A helical minibinder against an SGNH hydrolase-type esterase

The target is an SGNH hydrolase-type esterase domain-containing protein from a Bacteroidota bacterium, with the sequence: MDRKKKVLFIGDSLTEWFQLEKYFPDVGIINEGIAGDTTYGVLERLDGIIENQVDMIFLMIGINDVFNSFQKDDIIENQELIIEQVLTHVNGTKVIVQSLLPVNETMLGSPGYLNKLIRYINQELKSHCDARKLTYLNLFPDFLEGKEMKKEYTTDGGHLSPAGYDLWAEKIRAFIG

The starting design is a 66-residue minibinder: MSEEDRELYARLIRLAEKTLARHPNDKPRLRRLLDIMEALFAGVDDPELRRRFDAVAGAIRAAIAQ

Structure prediction before any mutation:
Amino acid sequence: MDRKKKVLFIGDSLTEWFQLEKYFPDVGIINEGIAGDTTYGVLERLDGIIENQVDMIFLMIGINDVFNSFQKDDIIENQELIIEQVLTHVNGTKVIVQSLLPVNETMLGSPGYLNKLIRYINQELKSHCDARKLTYLNLFPDFLEGKEMKKEYTTDGGHLSPAGYDLWAEKIRAFIG
Amino acid sequence: MSEEDRELYARLIRLAEKTLARHPNDKPRLRRLLDIMEALFAGVDDPELRRRFDAVAGAIRAAIAQ
């Protein structure tokens, strides 16, 4: 009789508010999302959250760094350090690095360049994953209508609607099993 | 060691060098960087990579000690 698969999610409010047990009731979900968290916050707590062995890790972090106007090179560097620290602690764990999602800047009232910055950060994140031969799940285009996150997927331009979470769950289902 | 592995470790050394250059006074960050790099390089015996790693690790330790 096979044991229940254990899957760790690391991130911010998007991850924290993801009702993963609803979508994956037969999976041992460990949700380590913290609302408002940044790449700096994840780095600080990472040892504590990766000390238990799991079968799979999903990582998505950096949008709050963007909203806080942190330097792009620091965001990228921190994402790479998070990945490398995870890799020093896991044995036999499949690590899925997820792109950041787009935002809807019209709804946010922001200056209109955040999605271009997010694309740049995602390109560098993919490059690191490719060098490490890690799975990179490019979610960014799946949430777009035109140049912005589709209105139906977001409540305020930055947080996901129920339809947005349905889409995210659909995209990760193939990995979870 | 394969050429792909050698290039990966060189990339990690460059990550450490860039972090030190950009944040020479951020001791908590540099301590974290050093811990990660020491764990990743623990089994790396390639003489050139070892020498380059030892150099960047030494520079990080010196920056922490300032």

The site is a largely helical surface. An acidic patch, made of target Asp73, Asp74 and Glu77, lies at one end. Leu81, Glu84, Gln85 and Thr88 continue through the middle, flanked by Leu43 on one side and by His128, Arg132 and Lys133 on the other.

Along the binder's first helix, Glu4, Leu8 and Arg11 meet target Lys133, Arg132 and His128, respectively. Binder Leu12 and Leu15 cover the middle, while Thr19, Arg22 and the loop residue His23 face the acidic patch. From the second helix, Arg29 also reaches that patch, Arg32 meets target Leu43, and Ile36, Ala39 and Leu40 lie along the middle.

All structures and binding outcomes here come from computation, not experiment. Each trial makes substitutions in the best binder so far, called the reference, and is compared with it.

Trial 1 makes Leu8Ile, and the variant is predicted to bind far worse. Leu8 rests against target Arg132, whose long side chain offers nonpolar surface below its charged tip. Isoleucine has the same size but branches closer to the backbone, which may suit this helical position less well. The variant cannot be placed reliably on the target, so its contacts are unknown.

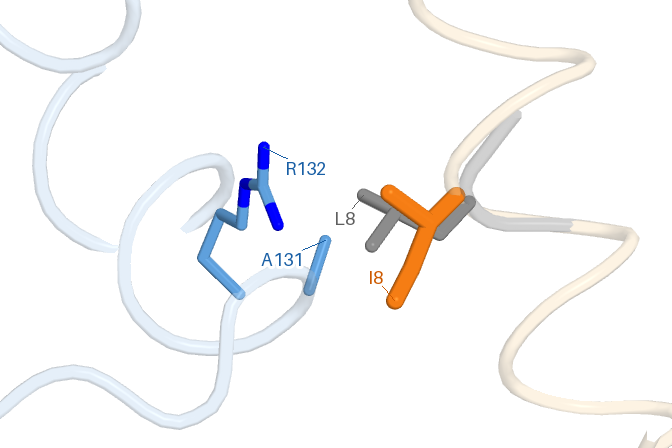
Leu8Ile is overlaid on the reference pose, with the old side chain in gray, the new one in orange, and target Ala131 and Arg132 in blue. Here and below, any dashes link polar atoms that lie close in one sampled model; the text counts only contacts that most of the models share.

Trial 2, Ile36Val, is predicted to bind worse. Valine still lies against target Leu81, Glu84 and Gln85, but binder Thr19 and Arg29 lose their hydrogen bond and salt bridge, respectively, to target Glu77. Removing a carbon in the middle of the interface may let the binder settle differently, at a cost to polar contacts some distance away.

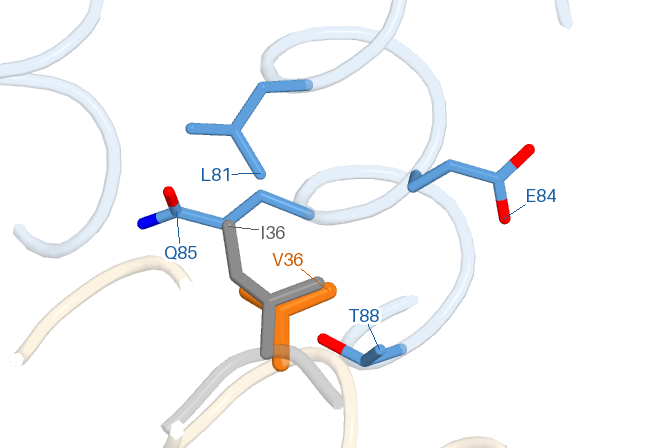
Ile36Val is shown with target Leu81, Glu84, Gln85 and Thr88.

With Leu12Tyr, in trial 3, the design is predicted to bind far worse. Leu12 leans on target Glu84, whereas the tyrosine variant yields no dependable model of the complex. A large, rigid ring may not fit the space that leucine fills.

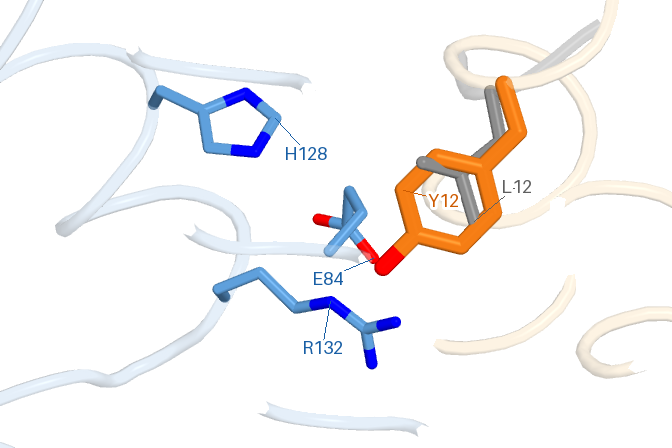
Leu12Tyr is overlaid on the reference pose beside target Glu84, His128 and Arg132.

Trial 4 combines Arg11Gln + Arg29Tyr and is predicted to bind much worse. In the reference, Arg11 lies against target His128 and hydrogen-bonds to it, while Arg29 forms a salt bridge with target Glu77 and a hydrogen bond with Asn78. The variant's position is uncertain. Removing positive charge opposite an acidic surface is a plausible cause, but neither substitution is tested alone.

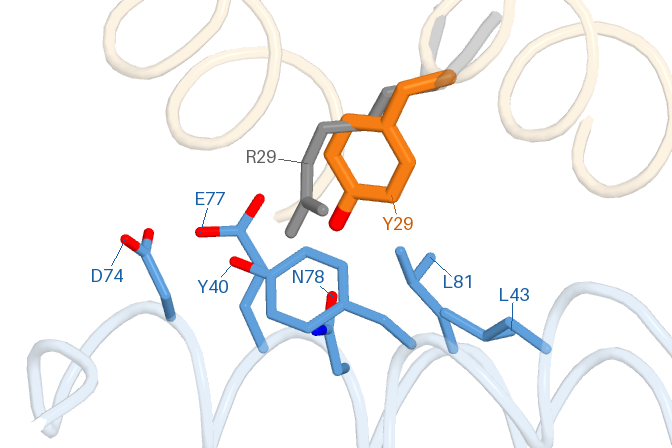
Arg29Tyr is overlaid on the reference pose near target Asp74, Glu77, Asn78 and Leu81.

Trial 5 introduces Arg32Val, which is predicted to bind far worse. Arg32 touches target Leu43 and donates a hydrogen bond to its backbone. Valine's side chain cannot make that bond and is probably too short to cover the same surface, although there is no trustworthy pose to confirm this.

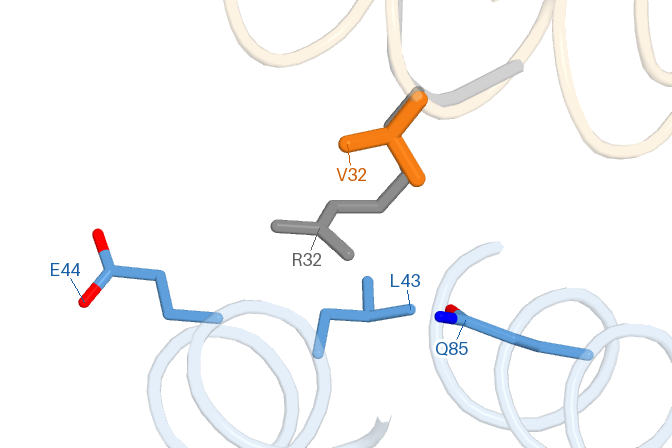
Arg32Val is shown with target Leu43, Glu44 and Gln85.

The Ala39Tyr variant of trial 6 is predicted to bind far worse. The methyl group of Ala39 sits against target Thr88, and with tyrosine there the binder finds no well-defined position. The two proteins may approach too closely here to admit an aromatic ring.

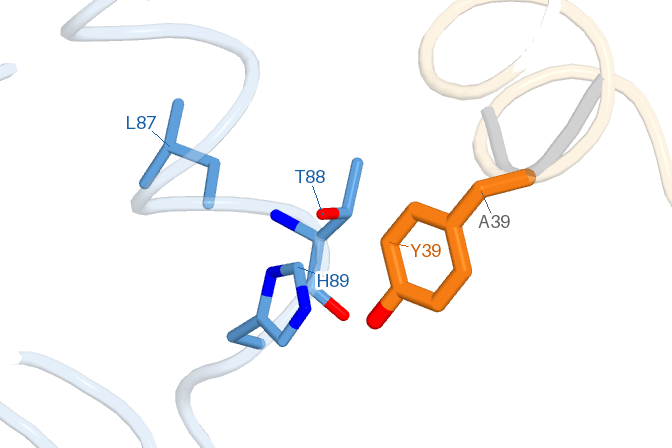
Ala39Tyr is overlaid on the reference pose beside target Leu87, Thr88 and His89.

In trial 7, Ile36Val + Leu40Arg is predicted to bind far worse. Both original residues touch target Glu84, and Leu40 also meets Thr88; the new contacts cannot be assigned. Valine alone does less harm, which suggests that arginine adds to the loss, perhaps through its bulk or by bringing positive charge near target Arg132.

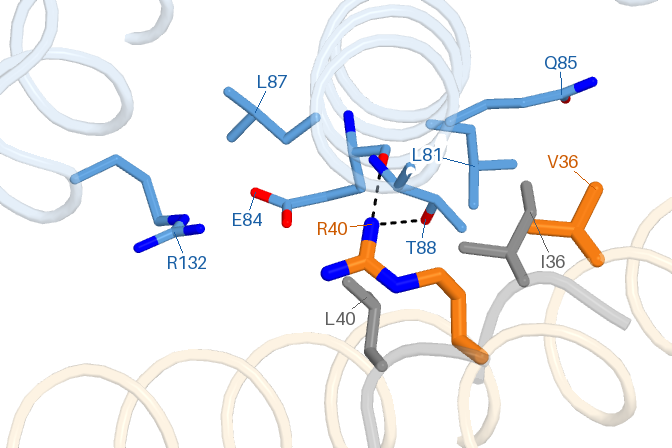
Ile36Val + Leu40Arg is shown with target Leu81, Glu84, Gln85, Thr88 and Arg132.

Trial 8 pairs Arg22Lys + Ala39Gly, giving a design predicted to bind much worse. Arg22 forms salt bridges with target Asp73 and Asp74, and lysine keeps the charge but lacks arginine's broad hydrogen-bonding head. Glycine removes the methyl group facing target Thr88 and tends to loosen helices. With the complex modelled so uncertainly, either change could be responsible.

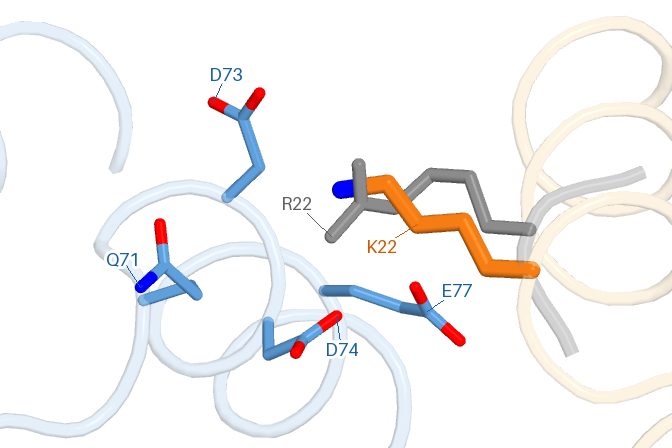
Arg22Lys is shown with target Gln71, Asp73, Asp74 and Glu77.

Trial 9 makes Lys18Arg, and the variant is predicted to bind better. Lys18, on the first helix, has no persistent partner, while arginine just grazes target Glu77 and Glu80. Binder Leu15 gains contact with target Glu80 and binder Arg22 settles against Asp73, although binder Ile36 leaves Leu81. Arginine's longer reach toward the acidic surface may help, but such light contact explains the gain only in part. This design becomes the reference.

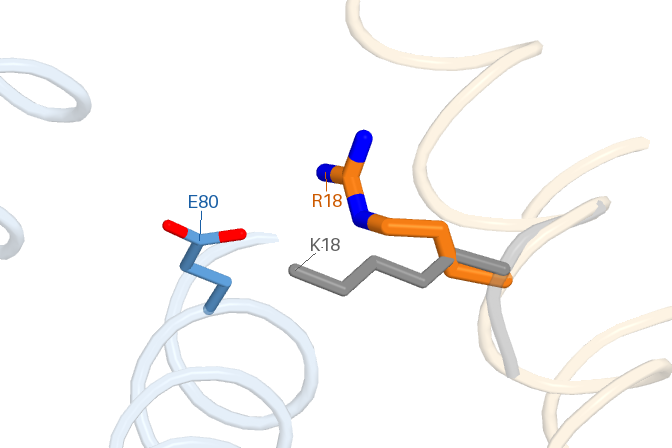
Lys18Arg is shown with target Glu80.

Trial 10, Thr19Ser, is predicted to bind better. Thr19 lies against target Glu77 and hydrogen-bonds to it, whereas serine only brushes Glu77 and Leu81. A salt bridge that binder Arg22 makes with Glu77 in the reference also disappears. These thinner contacts do not explain the improvement. Ser19 is carried forward with Arg18.

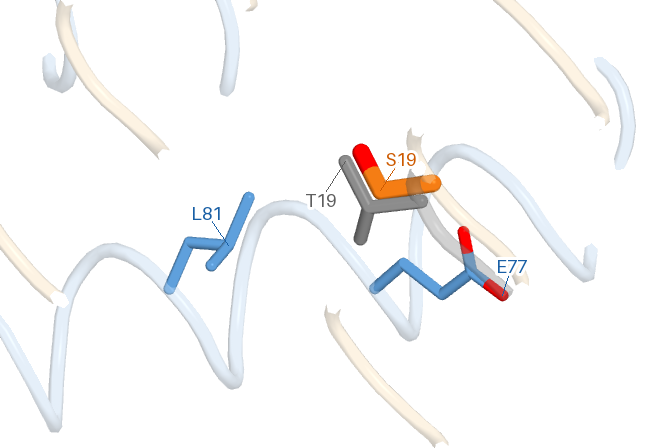
Thr19Ser is shown with target Glu77 and Leu81.

With His23Arg + Ile36Ala, in trial 11, the design is predicted to bind far worse. His23 hydrogen-bonds to target Asp74, and Ile36 covers target Glu84 and Gln85. No reliable arrangement emerges for the variant. Alanine could leave a hollow, and arginine could be too long for the loop's contact despite its complementary charge, but the effects cannot be separated.

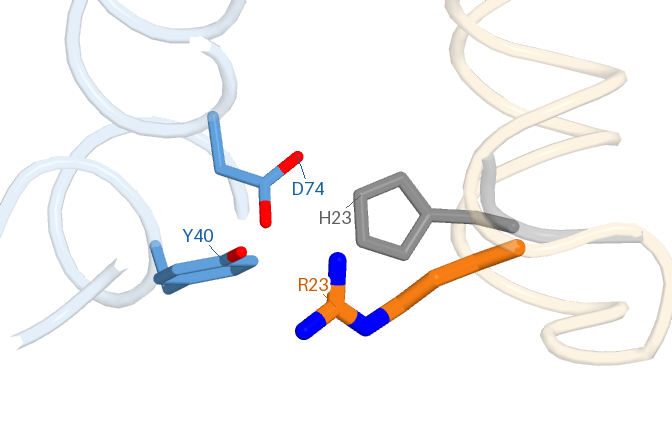
His23Arg is overlaid on the reference pose beside target Tyr40 and Asp74.

Trial 12 combines Arg11Ile + Leu12Ala and is predicted to bind far worse. In this reference, Arg11 has a salt bridge to target Glu80 and a hydrogen bond to His128, which isoleucine exchanges for nonpolar contact with Ala131. Where Leu12 rests on target Glu84, alanine only skims Glu84 and Arg132. Binder Arg18 and Arg22 gain salt bridges to target Glu80 and Glu77, respectively, but these apparently cannot make up for the paired losses.

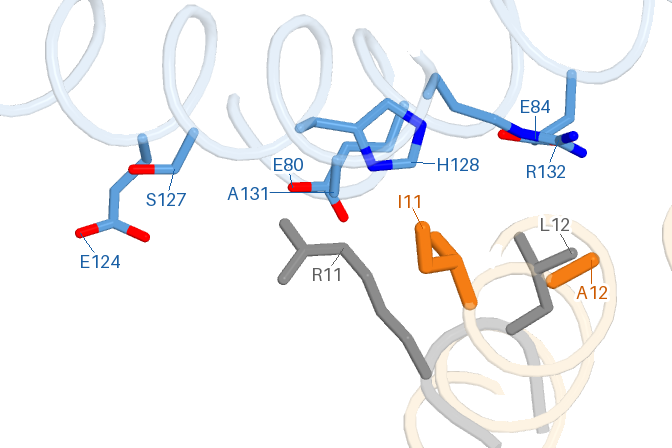
Arg11Ile + Leu12Ala is shown with target Glu80, Glu84, His128, Ala131 and Arg132.

In trial 13, Pro28Lys + Leu40Asn is predicted to bind better. Pro28, early in the second helix, has no lasting contact, but lysine reaches target Glu44 to form a salt bridge. Asn40 gives up leucine's contact with target Glu84 and Thr88 and hydrogen-bonds to Arg132. Binder Arg11 trades its bonds with target Glu80 and His128 for a hydrogen bond to Ser127 and contact with Ala131. At target Glu77, binder Arg22 regains its salt bridge and Leu15 loses contact. Both new side chains find complementary partners, so either or both may account for the gain, and both enter the reference.

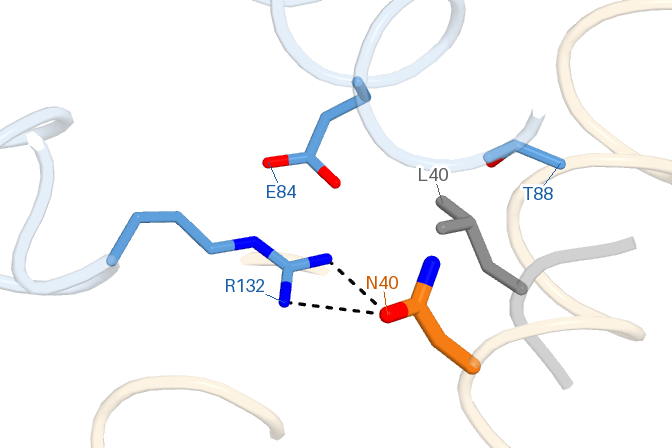
Leu40Asn is shown with target Glu84, Thr88 and Arg132.

Trial 14 pairs Met37Ile + Gly43Ala, giving a design predicted to bind worse. Neither position, one in the second helix and one in the following loop, steadily touches the target before or after. Binder Leu15 gains contact with target Glu77 and Leu81, and binder Leu33 with Leu81, while Arg11 leaves target Ala131. The contacts offer no clear explanation, and the cost may lie in the binder's own fold.

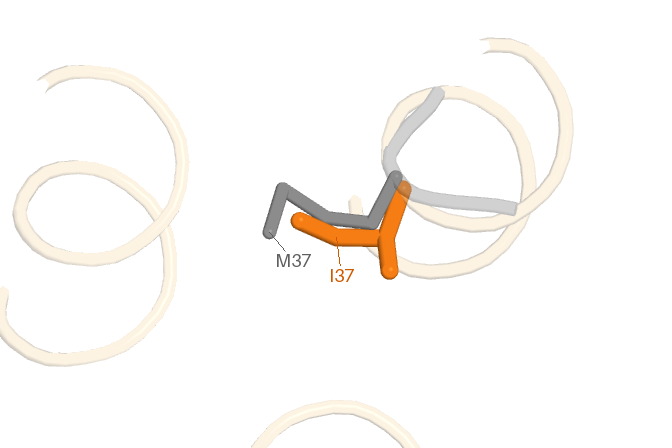
Met37Ile is shown with no target residue near enough to draw.

The Asp35Glu variant of trial 15 is predicted to bind about as well as the reference. Asp35, on the second helix, has no regular partner. The longer glutamate lightly touches target Gln85, Thr88 and His89, and binder Leu15 picks up target Leu81. Such glancing contact seems to add little, and Asp35 stays.

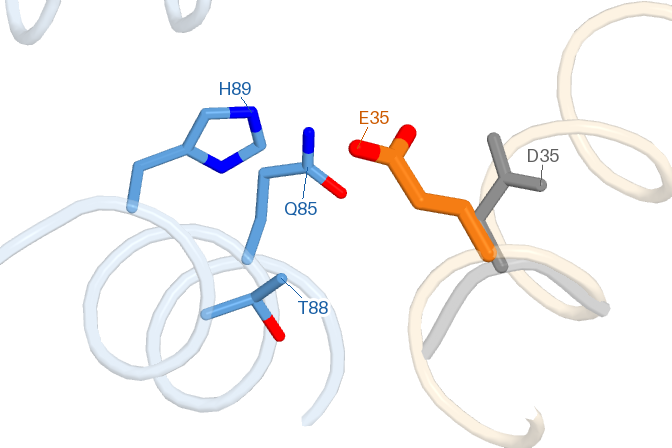
Asp35Glu is shown with target Gln85, Thr88 and His89.

Trial 16, Leu8Ile + Ile36Val, is predicted to bind far worse. Leu8 now touches target Ala131 and Arg132, but isoleucine keeps only Arg132. Valine retains target Glu84 and Gln85. Binder Arg32 leaves Gln85 and forms a salt bridge with target Glu44, and binder Ala39 gains contact with Thr88. The loss is larger than these shifts suggest, and may reflect a poorer fit on both helices at once.

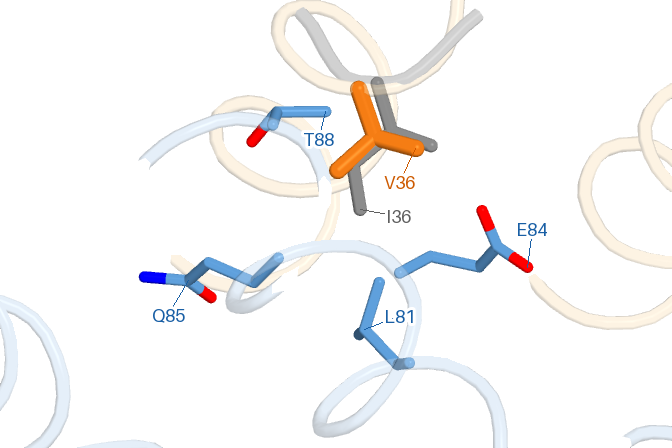
Ile36Val is shown among target Leu81, Glu84, Gln85 and Thr88.

Trial 17 makes Arg32Met + Ile36Val, and predicted binding is essentially unchanged. Methionine loses the hydrogen bond to the backbone of target Leu43, but still lies against Leu43 and Gln85 and adds Leu81. Val36 keeps target Glu84 but not Gln85. Binder Lys28 gains a hydrogen bond to the backbone of target Glu44, Leu15 meets target Glu77, and His23 loses its bond to target Asp74. Methionine's nonpolar contact may offset the smaller valine. Set beside Arg32Val, this suggests that reach matters more than charge at position 32. Neither substitution is kept.

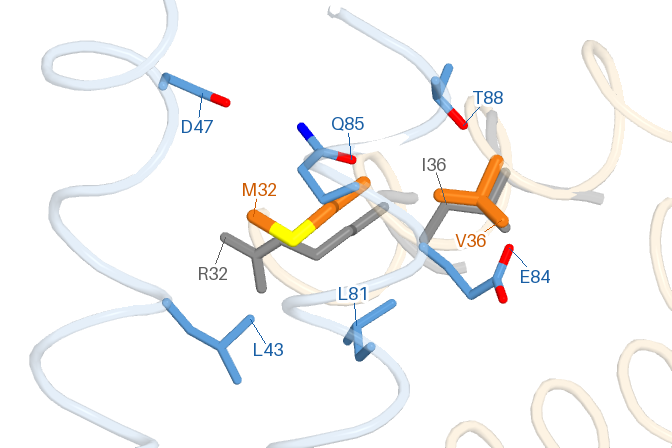
Arg32Met + Ile36Val is shown with target Leu43, Leu81, Glu84 and Gln85.

Trial 18 applies Leu8Ile alone to the current reference, and the variant is predicted to bind worse. Both side chains touch target Ala131 and Arg132, so the partners do not explain the difference; shape or leucine's greater preference for helices might. The loss is milder than in trial 16, suggesting that Ile36Val contributes there. Leu8 stays.

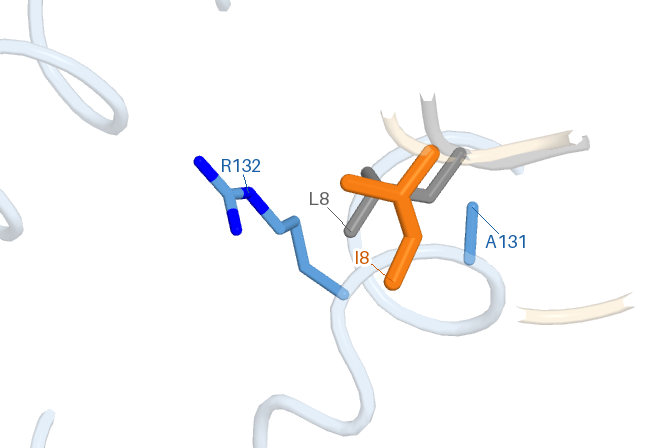
Leu8Ile is shown with target Ala131 and Arg132.

The best design overall is that of trial 13, carrying Lys18Arg + Thr19Ser + Pro28Lys + Leu40Asn. It is predicted to bind far better than the starting design, and its interface is modelled with confidence.

Its sequence is: MSEEDRELYARLIRLAERSLARHPNDKKRLRRLLDIMEANFAGVDDPELRRRFDAVAGAIRAAIAQ

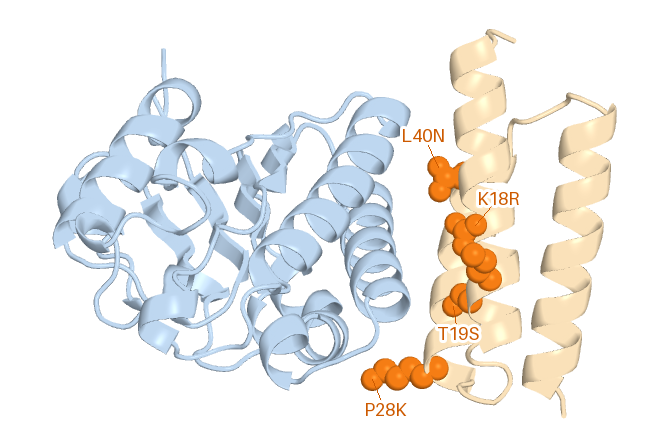
The whole final complex shows the target in pale blue and the binder in pale orange, with side chains that differ from the start as orange spheres.

Against this target, the predictions favor positive charges and hydrogen-bond donors opposite the acidic residues. Binder Arg22 pairs with target Asp74 and Glu77, binder Arg29 with Glu77 and Asn78, and binder His23 with Asp74. Arginine is preferred to lysine at binder position 18, and serine to threonine at 19, where the final model shows a hydrogen bond to target Glu77. Binder Lys28 and Asn40, facing target Glu44 and Arg132, are favored as a pair. Binder Glu4 pairs with target Lys133 but is never varied, and Arg11, spanning target Ser127, His128 and Ala131, is varied only in combination.

For close packing, the predictions favor leucine at binder position 8, against target Ala131 and Arg132, leucine at 12, against Glu84, and isoleucine at 36, against Glu84 and Gln85. Position 32 appears to need a long side chain that reaches target Leu43, either arginine or possibly methionine. The changes to avoid are tyrosine at 12 or 39, isoleucine at 8, shorter side chains such as valine at 32 or 36, and, less certainly, loss of the arginines at 11, 22 and 29.